Mutating a minibinder against streptococcal acyl carrier protein

The target is the acyl carrier protein from Streptococcus: MTRQAIFEKVVAIAAEYLEEGVVLTEESSVQDGFADSVQLMEFIISLEDAFGIEISDDAVDQFSNLGSVVDYIEANIS

The starting binder is an 88-residue miniprotein: SPYAGMSDEEIAKKAIEIVDEERKDFGSEVLAARDALVEALEEYEKNKSEYNKKELREALQLLLEVVRKQEPSPSVKELLRVLLQALQ

All structures and binding effects described here are computed, not measured.

For the P72→F + K77→R variant, the prediction is a badly impaired binder. In the starting design, which is the parent, loop residue P72 rests on the target's S37 and V38, while K77 in helix 4 lies against target M41 and forms a salt bridge with D57. Arginine keeps the charge, but the variant cannot be placed reliably on the target, so the fault cannot be traced to either mutation.

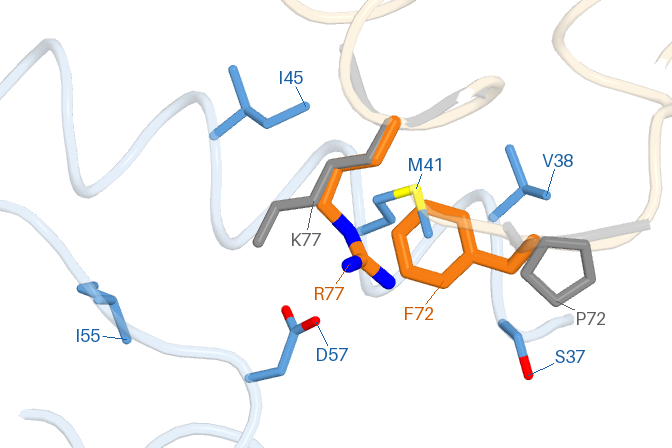
K77→R and P72→F overlaid on the parent's pose near target S37, V38, M41 and D57, with old side chains gray, new ones orange and target residues blue. Each close-up shows one of several predicted models, with close polar atoms joined by dashes; the text follows the consensus of the predictions, so the two can differ.

The computed verdict on Q70→R + S73→M + K77→P is strongly detrimental. The binder's Q70 and S73 only graze target V38 and M41, respectively. Proline at 77 cannot pair with target D57 and is likely to strain helix 4, making it the natural suspect, though no dependable complex emerges to show it.

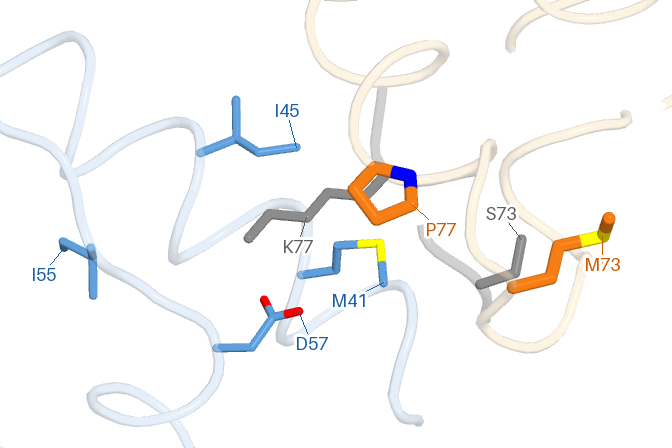
K77→P and S73→M overlaid on the parent's pose, with target M41, I45, I55 and D57.

After Q70→E + P72→F, the predicted affinity is much lower, and the binder again finds no settled position. Both mutations lie in the loop facing target S37 and V38. Trading a compact, rigid proline for a bulky ring may disturb that fit, and the glutamate adds negative charge toward an acidic protein.

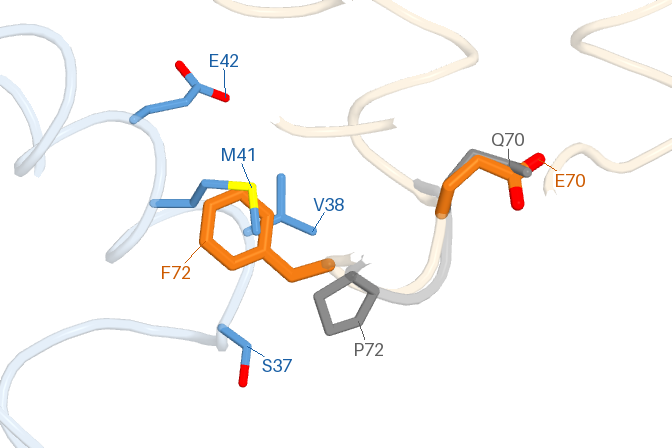
P72→F and Q70→E overlaid on the parent's pose, with target S37, V38, M41 and E42.

V67→M + P72→F + K77→R greatly improves predicted binding and becomes the parent. The binder shifts on the target. F72 now packs on target S37, L40, M41 and V60, a largely hydrophobic patch well suited to an aromatic ring. R77 lies across target M41 and V60, and its broad guanidinium group pairs with both D57 and D61. In helix 3, the binder's R68 trades its salt bridge with target E42 for one with D36, and L64 gains contact with target V38; the binder's L80 leaves E42.

Only V67→M separates this from the first variant, so the methionine makes the difference in this combination. Yet it merely brushes target S37 and V38, where valine had no steady contact. It may help the neighbouring loop adopt the new arrangement, but its contacts alone do not explain the gain.

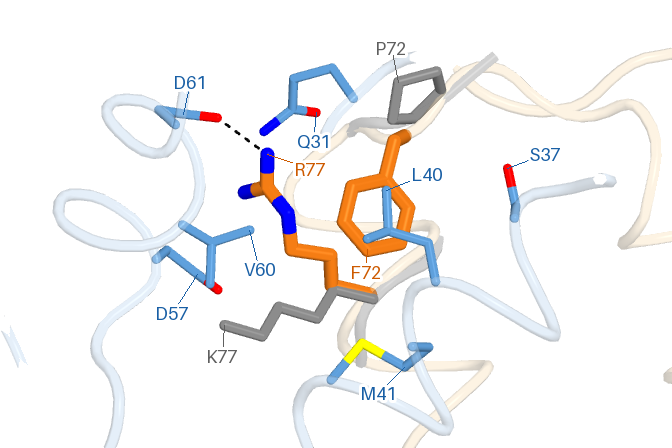
K77→R and P72→F, with the old binder overlaid on the new pose, near target S37, L40, M41, D57, V60 and D61.

M67→V + R68→H + L80→T in the binder is expected to weaken binding severely, and no credible pose remains. Besides undoing the methionine, it replaces the arginine that pairs with target D36 by a shorter, mostly neutral histidine. It also puts a small polar threonine where leucine covers target S37, V38 and M41. Any of these could be costly.

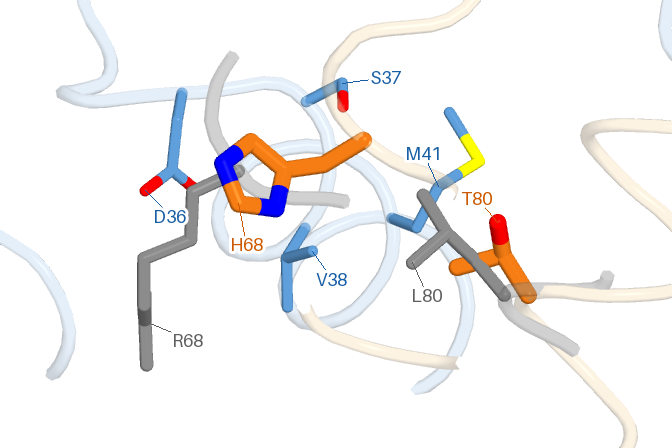
R68→H and L80→T, with target D36, S37, V38 and M41.

If the binder undergoes F72→D + L80→F, its complex is predicted to form far less readily. The new contacts cannot be read with confidence. Aspartate would put a charge where the ring meets target L40, M41 and V60, and phenylalanine at 80 may be too large for the leucine's space beside target V38 and M41.

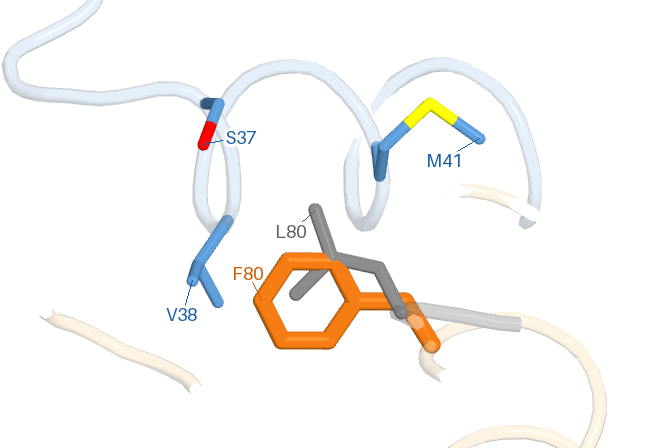
L80→F, with target S37, V38 and M41.

The E22→N + Q70→E variant comes out as an improved binder in the prediction and becomes the parent. Position 22, in helix 1, has no steady contact with the target as either residue. Position 70 hydrogen-bonds through its backbone to target S37 both before and after. The contacts therefore do not explain the gain, and neither mutation can claim it alone. Q70→E, earlier part of a losing pair, is at least acceptable in this setting.

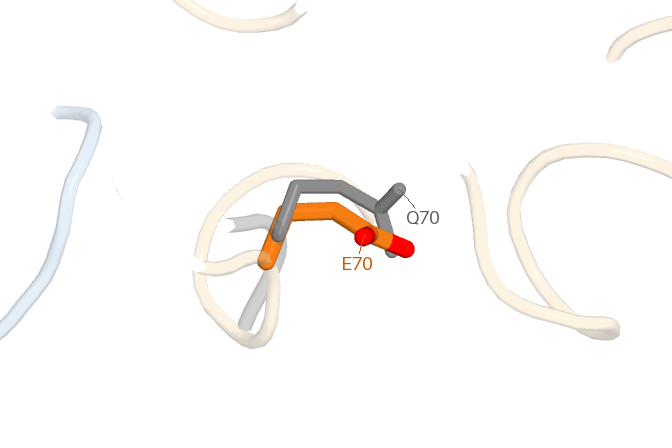
Q70→E, with no target residue close enough to draw.

For A33→G + L60→K, the computed verdict is detrimental. Neither position, in binder helices 2 and 3, makes steady contact with the target, and M67 even gains a backbone hydrogen bond to target S37. The cost may lie within the binder, since glycine tends to loosen a helix and lysine is a poor substitute for leucine in hydrophobic packing.

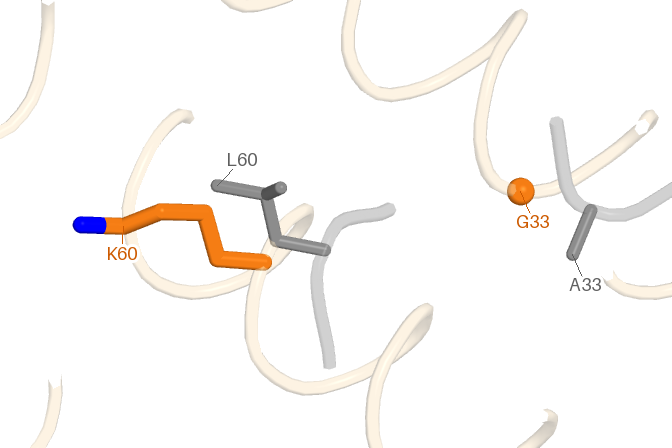
A33→G and L60→K, with no target residue close enough to draw.

After E71→D + P74→Y, the modelled affinity falls sharply. The shorter aspartate loses the loop's light touch on target S37, and the binder's Q85 leaves target I45. Tyrosine packs on target D57, which proline only skims, but that extra contact does not rescue the variant. Proline may be valuable for shaping the start of helix 4.

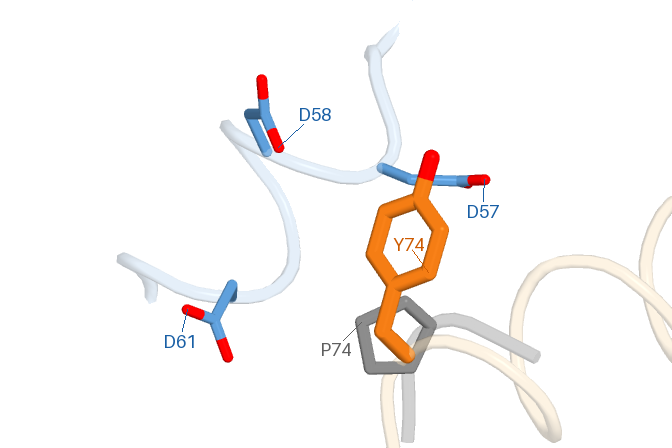
P74→Y, with target D57, D58 and D61.

R77→Y + L84→I greatly weakens predicted binding. Tyrosine lies against target L40, M41, D57, V60 and D61, but cannot keep the arginine's salt bridges. The binder's F72 moves off target M41 and V60 toward Q31 and D36, and the backbone bond to target S37 passes from E70 to M67. Isoleucine at 84 keeps the leucine's partners, target M41, E42 and I45, so the lost charge and displaced ring seem the likelier causes.

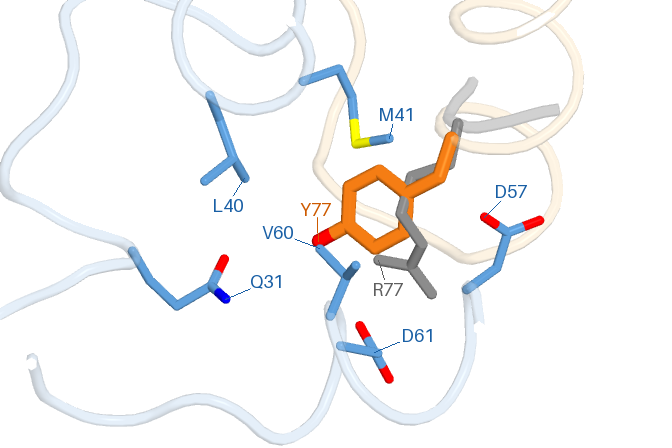
R77→Y, with target L40, M41, D57, V60 and D61.

R68→K + E71→R + L80→F in the binder is predicted to weaken binding heavily, leaving its placement uncertain. Lysine keeps the charge but may not reproduce arginine's fit against target D36 and V38, and E71→R reverses a charge beside target S37. L80→F again appears in a large loss, which casts suspicion on bulk there without isolating it.

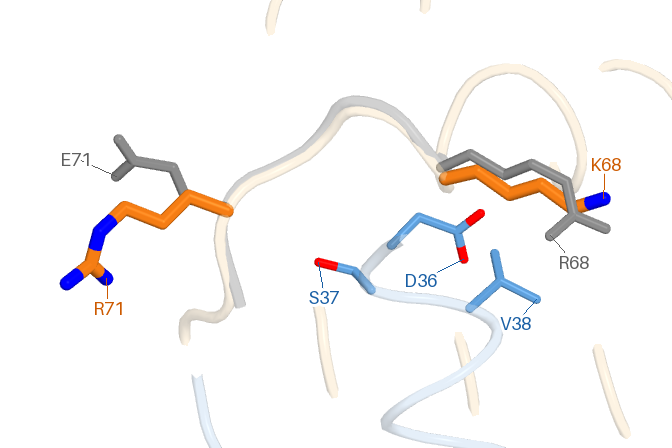
R68→K and E71→R overlaid on the parent's pose, with target D36, S37 and V38.

With K24→E + K53→R + E55→K, the complex is expected to form about as readily, and the parent stays. These positions in binder helices 1 and 3 have no steady target contact, which probably explains why even charge reversals pass. The binder's Q85 loses target I45 without evident cost.

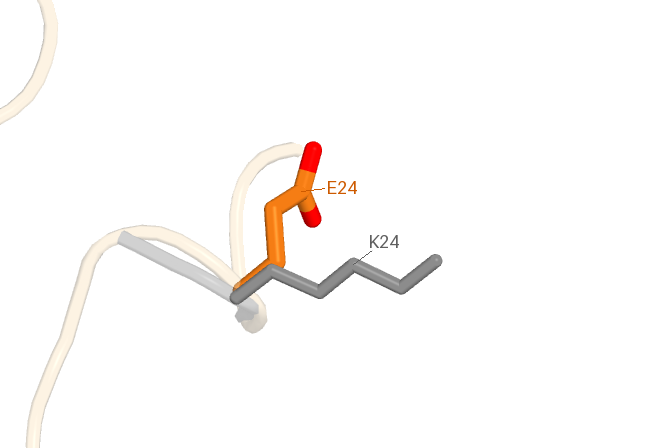
K24→E, with no target residue close enough to draw.

The K24→E + A33→G + V66→A variant is modelled as a roughly equivalent binder and is not kept. None of these residues engages the target steadily, before or after. Since A33→G is tolerated here, L60→K becomes the likelier cause of the earlier loss, although the accompanying mutations differ.

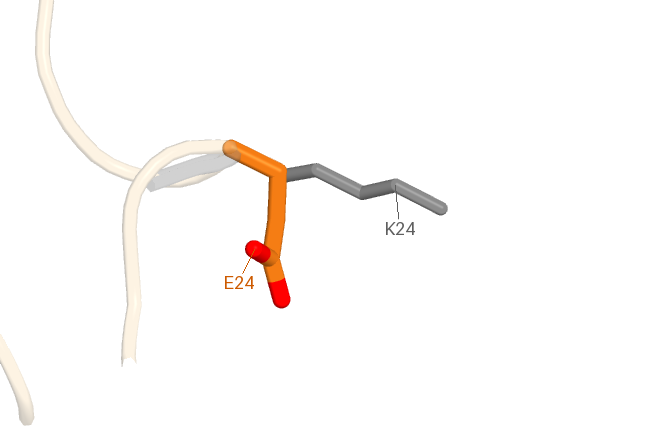
K24→E, with no target residue near enough to show.

The predicted verdict on F72→I + R77→H is strongly detrimental, with no trustworthy bound structure. Isoleucine is hydrophobic but lacks the ring's broad face for target L40, M41 and V60. Histidine is probably too short and too weakly charged to bridge target D57 and D61.

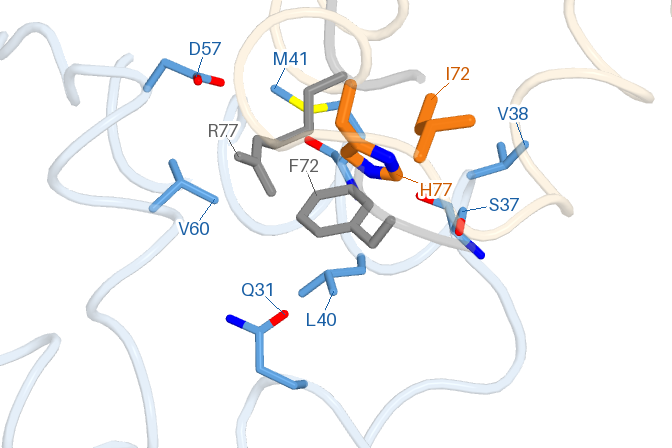
R77→H and F72→I overlaid on the parent's pose, with target L40, M41, D57 and V60.

After F72→Y + R81→F, the computed affinity is far lower. Tyrosine keeps target L40, M41 and V60 but loses S37. In helix 4, R81 packs on target M41, pairs with E48 and hydrogen-bonds to the backbone of I55. Phenylalanine packs on target M41 and I45 but makes neither polar bond, and the binder's Q85 comes off I45. Losing the arginine's bonds is a plausible cause, though the tyrosine hydroxyl may contribute.

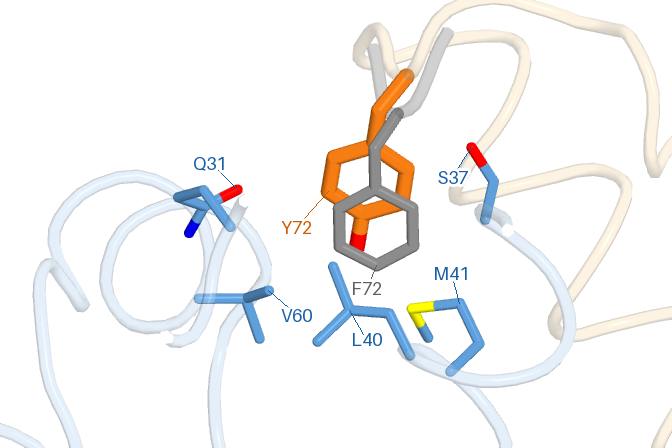
F72→Y, with target S37, L40, M41 and V60.

L64→N + Q85→I markedly weakens predicted binding. Leucine packs on target V38, whereas the polar asparagine hardly reaches it; position 85 rests on target I45 either way. New contacts from the binder's F72, R77 and L84 to target S37, D57 and V38, respectively, do not compensate. The pattern points to the lost hydrophobic packing at 64, without proving it.

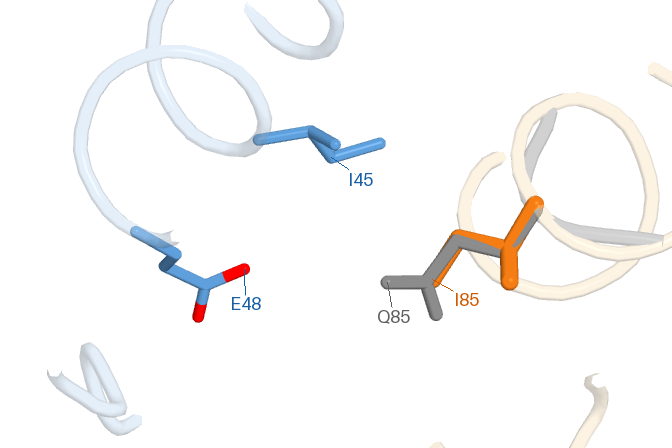
Q85→I, with target I45 and E48.

L31→F + E55→K + A86→V in the binder leaves predicted binding essentially as it is, so the parent stands. These positions, in helices 2, 3 and 4, make no steady target contact. Once more the binder's Q85 loses target I45 at no clear cost, suggesting that this contact is dispensable.

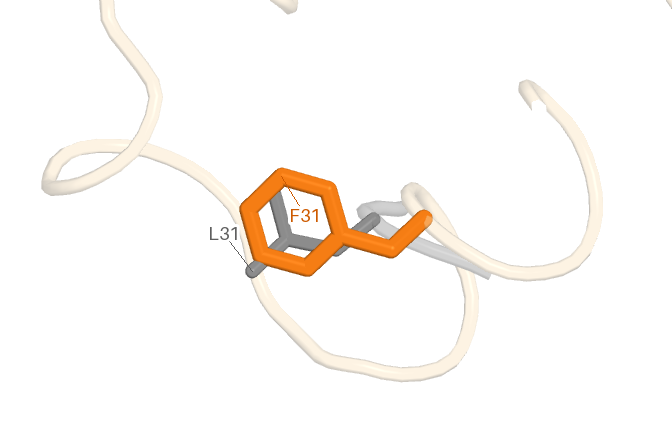
L31→F, with no target residue close enough to draw.

The best design overall carries E22→N + V67→M + Q70→E + P72→F + K77→R and is predicted to bind far better than the start, with a confidently modelled interface.

Its sequence is: SPYAGMSDEEIAKKAIEIVDENRKDFGSEVLAARDALVEALEEYEKNKSEYNKKELREALQLLLEVMRKEEFSPSVRELLRVLLQALQ

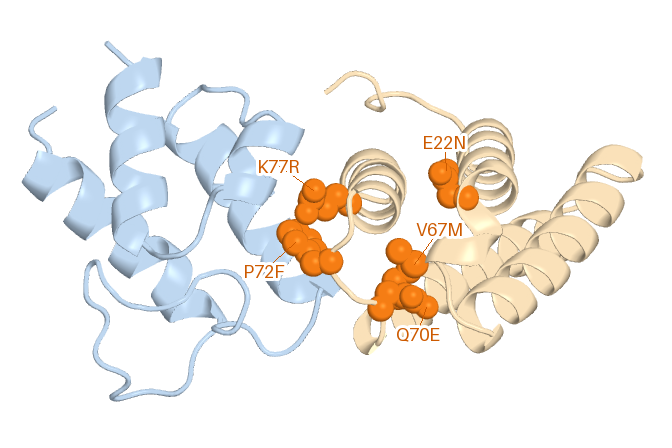
The final complex, with the target pale blue, the binder pale orange and side chains that differ from the start as orange spheres.

The predictions favor a binder that covers the target's hydrophobic V38, L40, M41, I45 and V60 and meets the surrounding acidic residues with arginines. Phenylalanine at binder position 72 suits target L40, M41 and V60, while leucines at 64, 80 and 84 cover the stretch from V38 to I45. The binder's R68 pairs with target D36, R77 with D57 and D61, and R81 with E48 and the I55 backbone. The loop backbone at 70 holds target S37. Context matters, since F72 and R77 pay off only once M67 accompanies them.

The predictions disfavor polar residues at the binder's hydrophobic contacts, extra bulk at 80, and replacing the interface arginines, even with aromatics that add packing. They also argue for keeping the binder's L60, E71 and P74. All of this comes from combined mutations, so each position's share remains an inference. Charge changes away from the interface, at binder positions 24 and 55, appear well tolerated.